# Questions of fit between a minibinder and an HNH endonuclease

The target is an HNH endonuclease: MKLEIELVPKTAWFTNLRSHLSKSNWDVVRKKCYAKANYKCEICGGKGTKHPVECHEIWDFGNGKITLKGLIALCPSCHEVKHIGLAGIRGRGEIALRHFMKVNGVSRQIAEQYVKEAFALYHERSKREKWELDVRYLDEYLSND

The starting minibinder: QVSPESVEALRAVLRRVLKAFRSGSKDMPRVFQELLSLIGAAGFSAEEAYAILREVAGDDPEELAGIADDLYSYFEYEQ

A model of the two together, with the target as the first chain:
Amino acid sequence: MKLEIELVPKTAWFTNLRSHLSKSNWDVVRKKCYAKANYKCEICGGKGTKHPVECHEIWDFGNGKITLKGLIALCPSCHEVKHIGLAGIRGRGEIALRHFMKVNGVSRQIAEQYVKEAFALYHERSKREKWELDVRYLDEYLSND
Amino acid sequence: QVSPESVEALRAVLRRVLKAFRSGSKDMPRVFQELLSLIGAAGFSAEEAYAILREVAGDDPEELAGIADDLYSYFEYEQ
Repeated sequence: MKLEIELVPKTAWFTNLRSHLSKSNWDVVRKKCYAKANYKCEICGGKGTKHPVECHEIWDFGNGKITLKGLIALCPSCHEVKHIGLAGIRGRGEIALRHFMKVNGVSRQIAEQYVKEAFALYHERSKREKWELDVRYLDEYLSND
Repeated sequence: QVSPESVEALRAVLRRVLKAFRSGSKDMPRVFQELLSLIGAAGFSAEEAYAILREVAGDDPEELAGIADDLYSYFEYEQ
């Protein structure tokens, strides 16, 4: 799928980049992410009205290790889909699901099954209590030469 | 309807959840389980819990997103 949903396990929420970076370092990272994407969504090519794009982490989960594999600039609509549970609680679940369907070219039945499986994977991964964190990817962003 | 005492307890637990989240605390799973237990026992809806989360956290969508995703999952799949 072009627009994927990868939920961070609740036992790994400490991996939030804001909790690992100073405010100034986070500002450096997110602004470089925006600029590398030329301020357009890297999935759908769109942009928001007030904030063209938002910076989202790409994580790999395996063998008790959480690895930052990338940063991606997303329009607010694609970023809302990445947090489909938040969208649901805000009463925007239908809007987010339709955007997922449109971007991926899939039926509602396929989209609903995908979301269910994304949360099932989230719950399975959330059973692990200990994770090794690897954010060496950020060296690319924070090495100013 | 949920009592004023339950609402105040939810605020207190959500503040602890946010503190644990902001500090990267390894206590996060335990504190979050306390949150879910309170929500279940007092009968909060997803909308009520989120409204109080926003009250306590303010308007930072990134900070709210992980917590809100887990709350959504609780109401959709764990009840």

Every structure and binding outcome here comes from computation, and none from measurement.

## Pro61→Glu + Glu62→Asp + Ala65→Asp

Is the Pro61→Glu + Glu62→Asp + Ala65→Asp variant better, worse or the same as the starting binder for binding the target?

Result: Worse, by prediction. All three mutations lie early in the binder's fourth helix, and together they add negative charge. Neither version can be placed reliably on the target, so no contacts explain the difference. The starting binder remains the working design, the best so far and the base for the next trial.

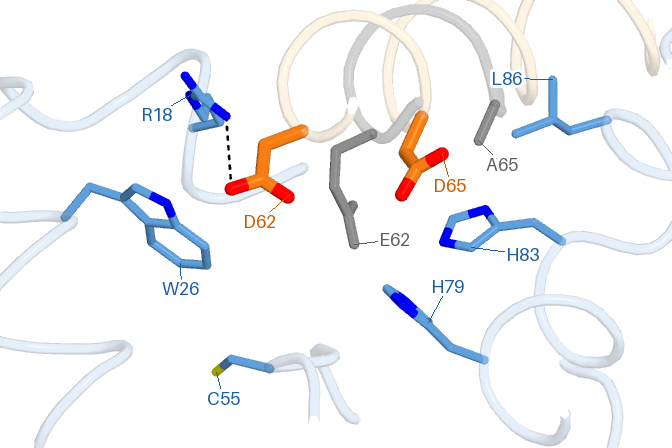
Glu62→Asp and Ala65→Asp, with old side chains in gray, new ones in orange and target residues, including His79, His83 and Leu86, in blue. Each close-up shows one of several predicted models, with close polar atoms joined by dashes; the text follows the consensus of the predictions, so the two can differ.

## Gly24→Asn + Ile67→Val + Asp70→Glu

Weaker or stronger: the binder with Gly24→Asn + Ile67→Val + Asp70→Glu?

Result: Stronger, as modelled. The binder now takes up a credible position on the target. In its fourth helix, Glu70 forms a salt bridge with target Lys10 and a hydrogen bond to target Tyr122, while Val67 rests against target Trp13. Asn24, in a binder loop, grazes the target's Phe14, Ser19 and His20.

Glutamate reaches one carbon farther than aspartate, which may bring both partners within range, but no single mutation can be given the credit. All three enter the working design.

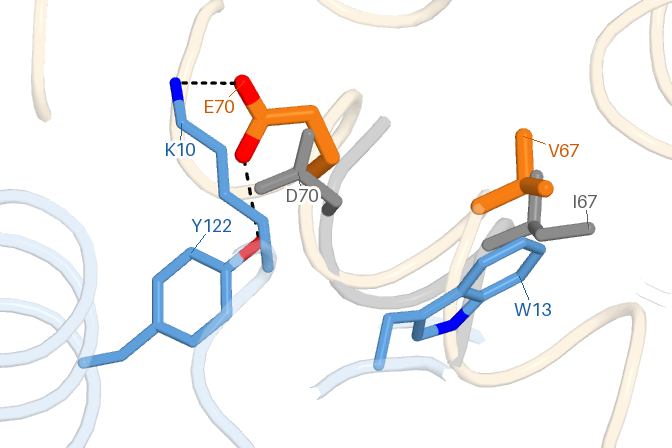
Asp70→Glu and Ile67→Val with target Lys10, Trp13 and Tyr122.

## Tyr72→Ser

Were the binder to carry Tyr72→Ser, how would it fare against the target?

Result: Likely far worse than the working design. Binder Tyr72, in the fourth helix, lies against the target's Gly85, Gly88 and Phe119. Glycines have no side chain, so they leave a shallow patch on a helix that a broad ring can cover. Serine is presumably too small for that job, and the variant has no dependable placement. Tyr72 stays.

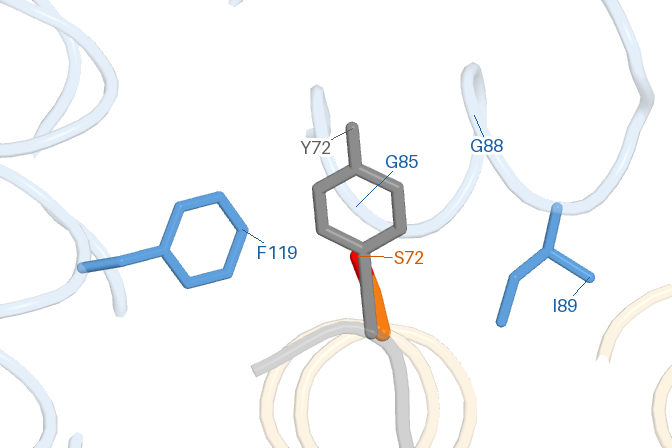
Tyr72→Ser beside target Gly85, Gly88, Ile89 and Phe119.

## Tyr72→His

Would you expect Tyr72→His to destabilise the binder–target complex?

Result: Yes, the complex is predicted to be greatly destabilised. Histidine keeps a flat ring at the position facing the target's glycines and Phe119, yet the binder's placement again becomes uncertain. Its smaller, more polar ring probably cannot cover the surface that tyrosine does. The mutation is dropped.

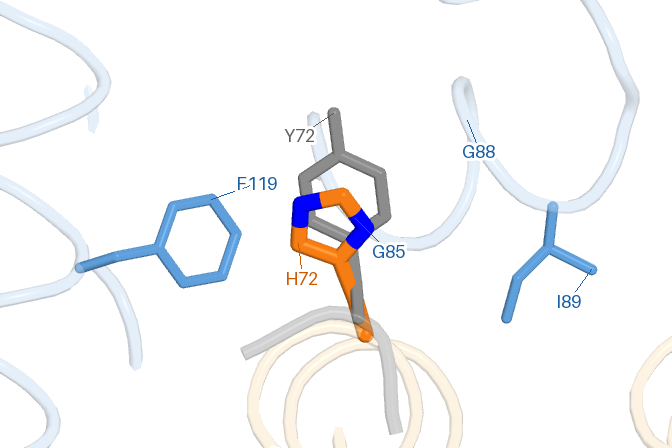
Tyr72→His among target Gly85, Gly88, Ile89 and Phe119.

## Glu78→Asp

Is the Glu78→Asp variant worth pursuing for binding?

Result: No, it is predicted to bind worse. Glu78, near the end of the binder's fourth helix, only brushes target His123. Aspartate keeps the charge on a shorter side chain, but the complex can no longer be modelled with confidence. So faint a contact does not explain the loss. Glu78 is retained.

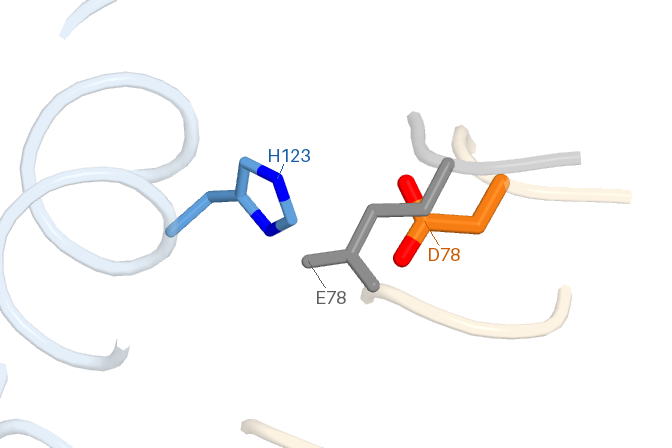
Glu78→Asp near target His123.

## Asp69→Ser

Is the Asp69→Ser variant better, worse or the same as the working design?

Result: About the same in predicted binding. Both residues sit against target Tyr122 from the binder's fourth helix. Elsewhere, binder Pro61 meets target His83 and binder Ser73 gains a hydrogen bond to target His123, while binder Phe21 leaves target Trp13. The charge at position 69 appears dispensable, but with no clear gain the working design keeps Asp69.

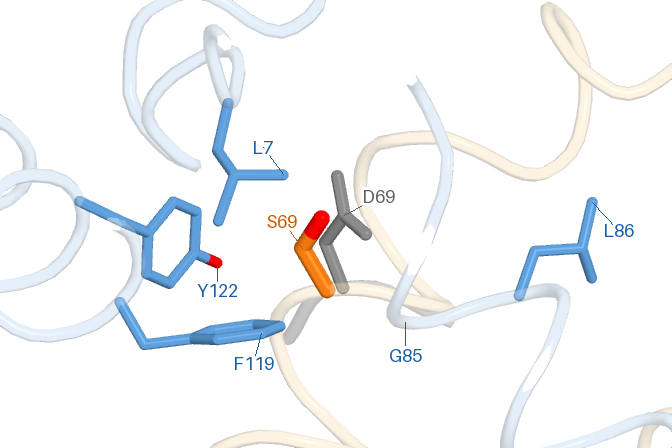
Asp69→Ser with target residues including Leu7, Phe119 and Tyr122.

## Pro61→Glu

Weaker or stronger: the binder with Pro61→Glu alone?

Result: Stronger in the prediction. Where the binder's proline only skims target Leu86, glutamate settles against it. Binder Tyr50, Ala65 and Tyr72 also gain contact with target Arg90, Leu86 and Ile89, respectively, although binder Arg54 loses a hydrogen bond to the backbone of target Ile89.

Glutamate's flexible carbon stem may suit the leucine, letting this end of the helix sit more snugly. The mutation is carried forward. It also belongs to the losing first trial, which shows that a group's outcome on one background need not hold for each member on another.

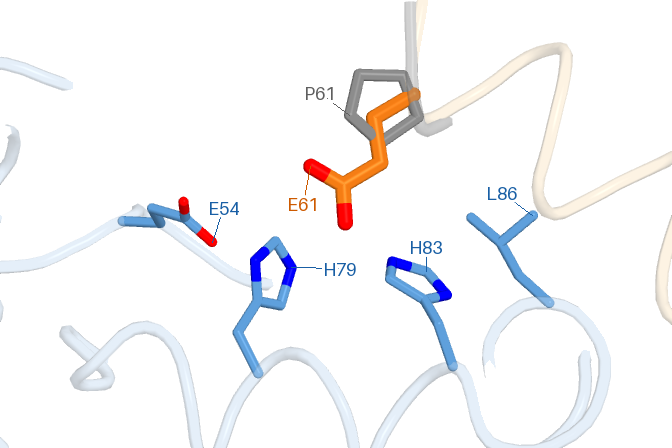
Pro61→Glu with target Glu54, His79, His83 and Leu86.

## Phe21→Tyr + Arg22→Glu + Tyr72→Phe

Were the binder to carry Phe21→Tyr + Arg22→Glu + Tyr72→Phe, how would it fare?

Result: Likely far worse than the working design. In the binder's first helix, Phe21 touches target Trp13 and Asn16, while Arg22 has no lasting partner. The mutations add a hydroxyl at 21, reverse the charge at 22 and remove a hydroxyl from the ring covering the target's glycines. No reliable binding arrangement remains, and any of the three could be responsible. None is kept.

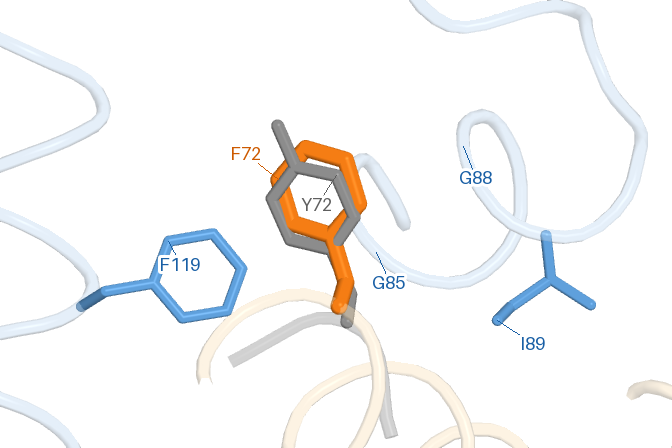
Tyr72→Phe facing target Gly85, Gly88, Ile89 and Phe119.

## Asp69→Val

Would you expect Asp69→Val to destabilise the complex?

Result: Yes, the modelled complex is much less stable. Binder Asp69 lies against target Tyr122, and with valine the binder has no well-defined position. Since serine is tolerated, the lost charge is an unlikely cause. Valine's branched, nonpolar side chain may instead fit badly in a spot suited to small polar groups. Asp69 stays.

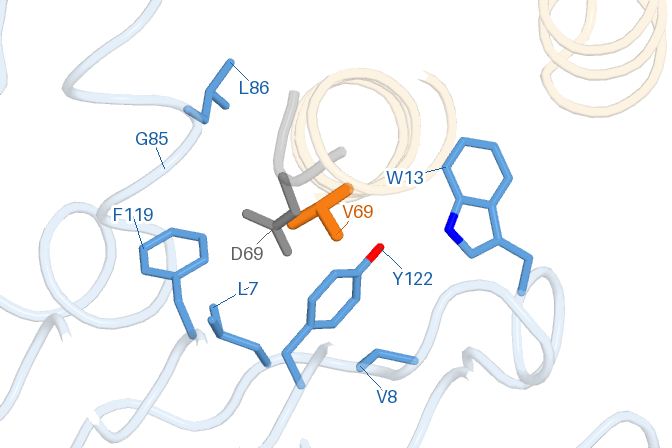
Asp69→Val with target residues including Trp13, Phe119 and Tyr122.

## Tyr50→Phe

Is the Tyr50→Phe variant worth pursuing for binding?

Result: No, its computed binding is far worse. Tyr50, in the binder's third helix, contacts target Ile89 and Arg90. Phenylalanine holds on to Ile89 alone, and binder Ala65 also parts from target Leu86. Only a hydroxyl has been removed, which suggests that the ring serves the isoleucine while the polar tip engages the arginine. Tyr50 is retained.

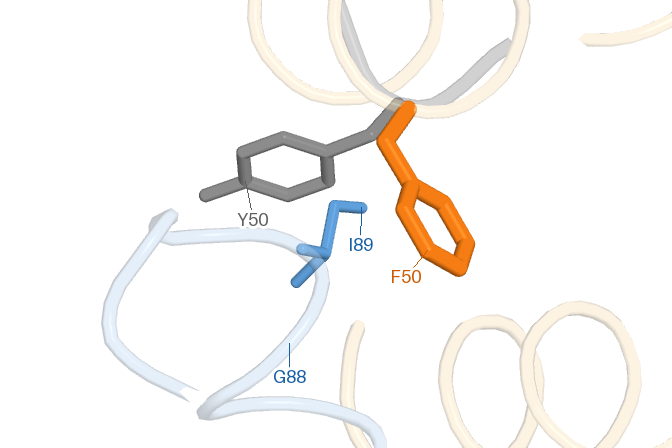
Tyr50→Phe near target Gly88 and Ile89, with the old binder laid onto the new pose.

## Glu61→Ser

Is the Glu61→Ser variant better, worse or the same for binding the target?

Result: Worse, according to the prediction. Serine only grazes target Leu86 and Arg90. The contacts that binder Tyr50, Ala65 and Tyr72 gain with glutamate disappear, though the hydrogen bond from binder Arg54 returns and binder Ala68 meets target Ile89. This near reversal suggests that glutamate contributes something beyond the removal of proline. Glu61 stays.

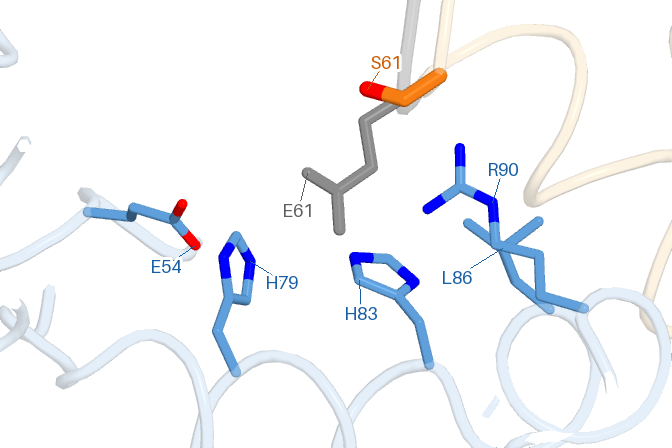
Glu61→Ser with target residues including His83, Leu86 and Arg90.

## Phe21→Leu

Weaker or stronger: the binder with Phe21→Leu?

Result: Stronger, as computed. Leucine keeps phenylalanine's contact with target Trp13 and gives up the one with target Asn16. Binder Met28, Glu63 and Asp69 gain contact with target Lys10, Trp13 and Phe119, respectively. Meanwhile, binder Ala65 eases away from target His83 and Leu86, and binder Tyr72 from target Ile89.

A smaller but still substantial hydrophobic side chain may let the binder settle more favorably around the tryptophan. Leu21 joins the working design.

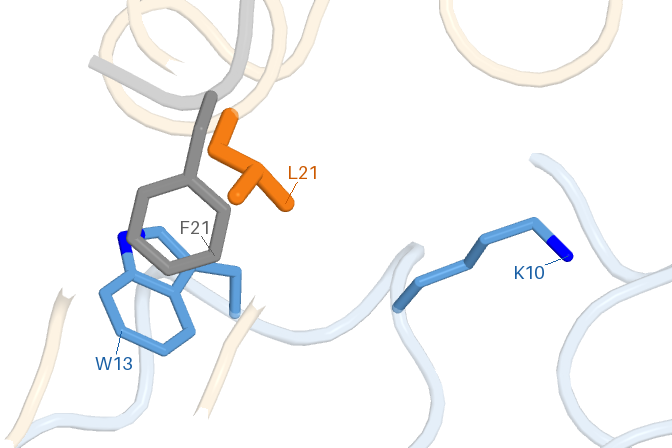
Phe21→Leu beside target Lys10 and Trp13, with the old binder superimposed on the new pose.

## Leu14→Ser

Were the binder to carry Leu14→Ser, how would it fare against the target?

Result: Likely far worse than the working design. Neither residue at this first-helix position touches the target consistently. Even so, binder Met28 and Phe32 lose target Lys10, and binder Tyr50 loses a hydrogen bond to target Arg90, while new contacts form with target Trp13 and Leu86. Leu14 may support the binder's own fold, so that a polar replacement shifts the interface indirectly. It stays.

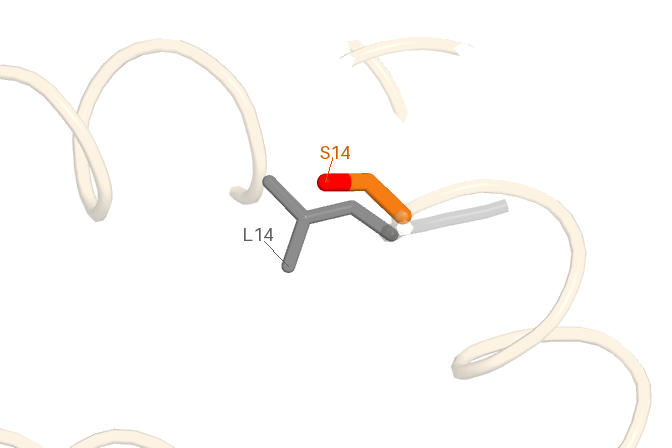
Leu14→Ser, with the old binder laid onto the new pose and no target residue close enough to draw.

## Ala46→His + Ala65→Asp + Ser73→Glu

Would you expect Ala46→His + Ala65→Asp + Ser73→Glu to destabilise the complex?

Result: Yes, a large loss of stability is expected. Binder Ala46, in the third helix, lightly touches target Ile89, as binder Ala65 does target His83 and Leu86. Binder Ser73 lies against target Phe119 and hydrogen-bonds to target His123. With all three enlarged, no trustworthy placement emerges. Crowding or poorly accommodated charge is plausible, but the effects cannot be separated. All three mutations are discarded.

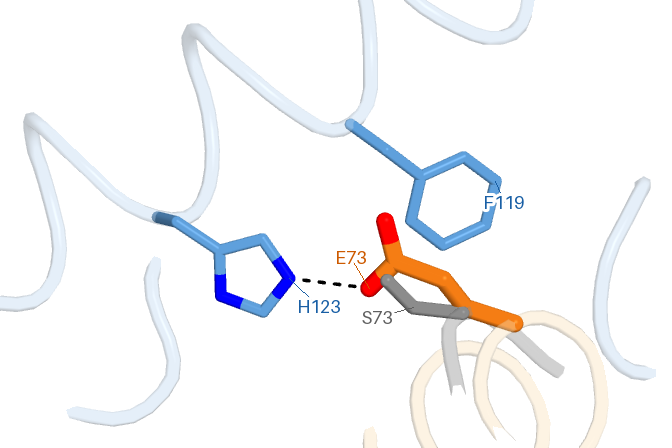
Ser73→Glu with target Phe119 and His123.

## Tyr50→Arg + Glu62→Leu + Ala68→Gly

Is the Tyr50→Arg + Glu62→Leu + Ala68→Gly variant worth pursuing?

Result: No, it is predicted to bind far worse. In the working design, Tyr50 engages target Ile89 and Arg90, Glu62 meets target Asn16, and Ala68 meets target Leu86. The variant's position is uncertain. The new arginine could repel target Arg90, leucine may suit asparagine poorly, and glycine could loosen the helix, but the trial isolates none of these. The working design is unchanged.

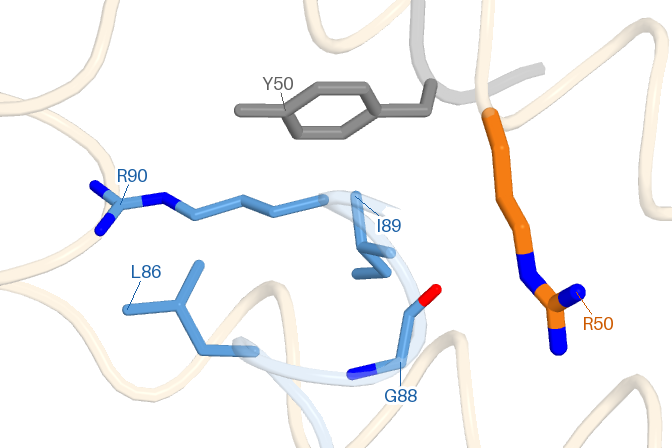
Tyr50→Arg near target Leu86, Gly88, Ile89 and Arg90.

## Glu61→Arg + Leu64→Thr + Asp69→Glu

Is the Glu61→Arg + Leu64→Thr + Asp69→Glu variant better, worse or the same as the working design?

Result: Far worse in modelled binding. Binder Glu61 by now forms a salt bridge with target Arg90, which arginine cannot reproduce. Threonine offers target Leu86 less hydrophobic surface than binder Leu64 does, and glutamate at 69 needs more room beside target Phe119 and Tyr122. Any of these might explain why the variant finds no convincing position. None is adopted.

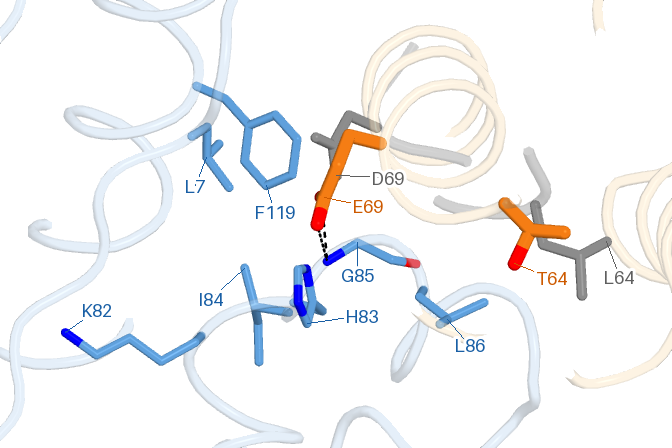
Asp69→Glu and Leu64→Thr with target residues including His83, Leu86 and Phe119.

## Ala65→Asp

Weaker or stronger: the binder with Ala65→Asp alone?

Result: Much weaker, by prediction. Aspartate turns alanine's light touch on target His83 into close contact and a hydrogen bond, and other binder residues gain contacts with target Trp13 and Leu86. However, binder Met28 and Phe32 lose target Lys10, and binder Tyr50 no longer lies against target Arg90. The local gain apparently comes at the cost of the wider fit. This mutation may also contribute to the two earlier losses that include it. Ala65 stays.

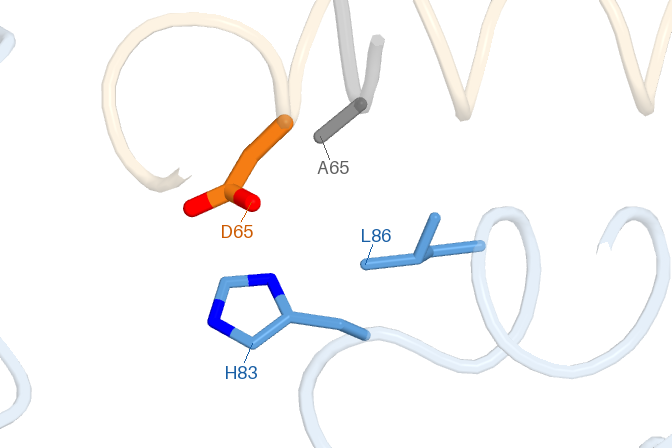
Ala65→Asp beside target His83 and Leu86.

## Gly66→Ala

Were the binder to carry Gly66→Ala, how would it fare against the target?

Result: Likely on par with the working design. The added methyl group in the fourth helix rests on target Trp13, which glycine hardly reaches. Binder Ala65 gains contact with target His83 and Leu86, while target Ile89 gains binder Ala68 and loses binder Phe75. There seems to be room for a methyl but no net benefit, so Gly66 is kept.

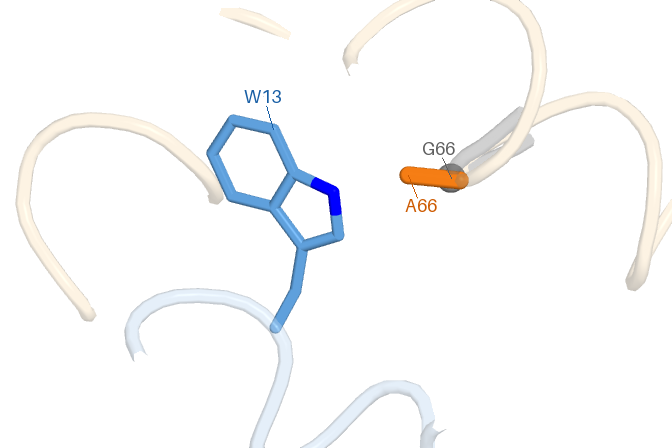
Gly66→Ala next to target Trp13.

## Leu21→Ala

Would you expect Leu21→Ala to destabilise the complex?

Result: Yes, the predicted destabilisation is large. Alanine still touches target Trp13, but binder Met28, Glu63 and Phe75 lose target Lys10, Trp13 and Ile89, respectively. Leucine outperforms both phenylalanine and alanine, suggesting that an intermediate size best holds the surrounding interface in place. Leu21 stays.

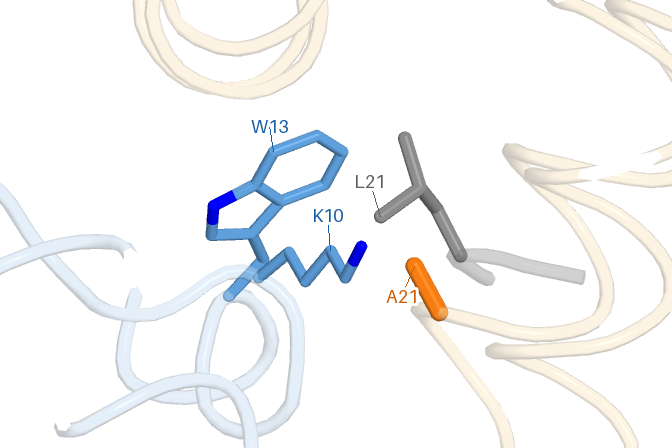
Leu21→Ala with target Lys10 and Trp13.

## Phe21→Leu + Gly24→Asn + Pro61→Glu + Ile67→Val + Asp70→Glu

The best design overall carries these five mutations. It is predicted to bind far better than the starting binder, and its interface is modelled with confidence.

Its sequence: QVSPESVEALRAVLRRVLKALRSNSKDMPRVFQELLSLIGAAGFSAEEAYAILREVAGDDEEELAGVADELYSYFEYEQ

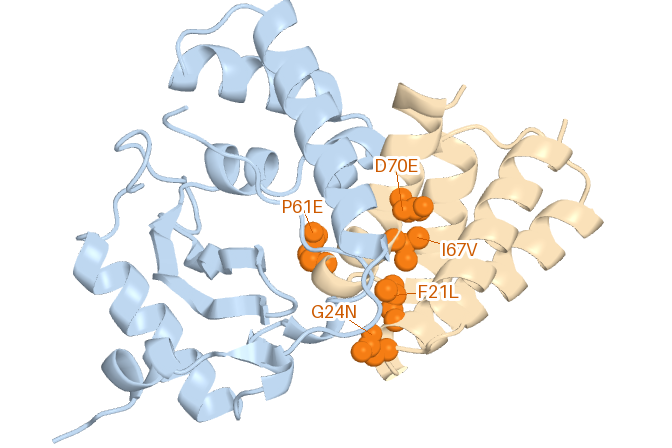
The whole final complex, with the target in pale blue, the binder in pale orange and the side chains that differ from the start as orange spheres.

## What does this target want from a binder?

The predictions favor an interface carried mainly by the binder's fourth helix. Its Tyr72 spreads a large ring over target Gly85, Gly88 and Phe119. Nonpolar Leu64, Ala68, Leu71 and Phe75 cover target Leu86 and Ile89, while Ser73 and Tyr77 hydrogen-bond to target His123 and the backbone of target Lys116, respectively.

Around target Arg90, the models prefer glutamate at binder position 61 and tyrosine, with its hydroxyl, at 50. Target Lys10 pairs with binder Glu70 and is flanked by binder Met28 and Phe32, although those contacts are not tested singly. Target Trp13 is best served by a medium-sized hydrophobic residue, leucine, at binder position 21. Binder position 69 accepts a small polar side chain, and 66 accepts glycine or alanine.

On the binder, the predictions argue against shrinking Tyr72, Leu21, Glu61 or Glu78, removing the Tyr50 hydroxyl, and placing valine at 69 or aspartate at 65. They also favor keeping Leu14, which appears to matter without any steady contact with the target.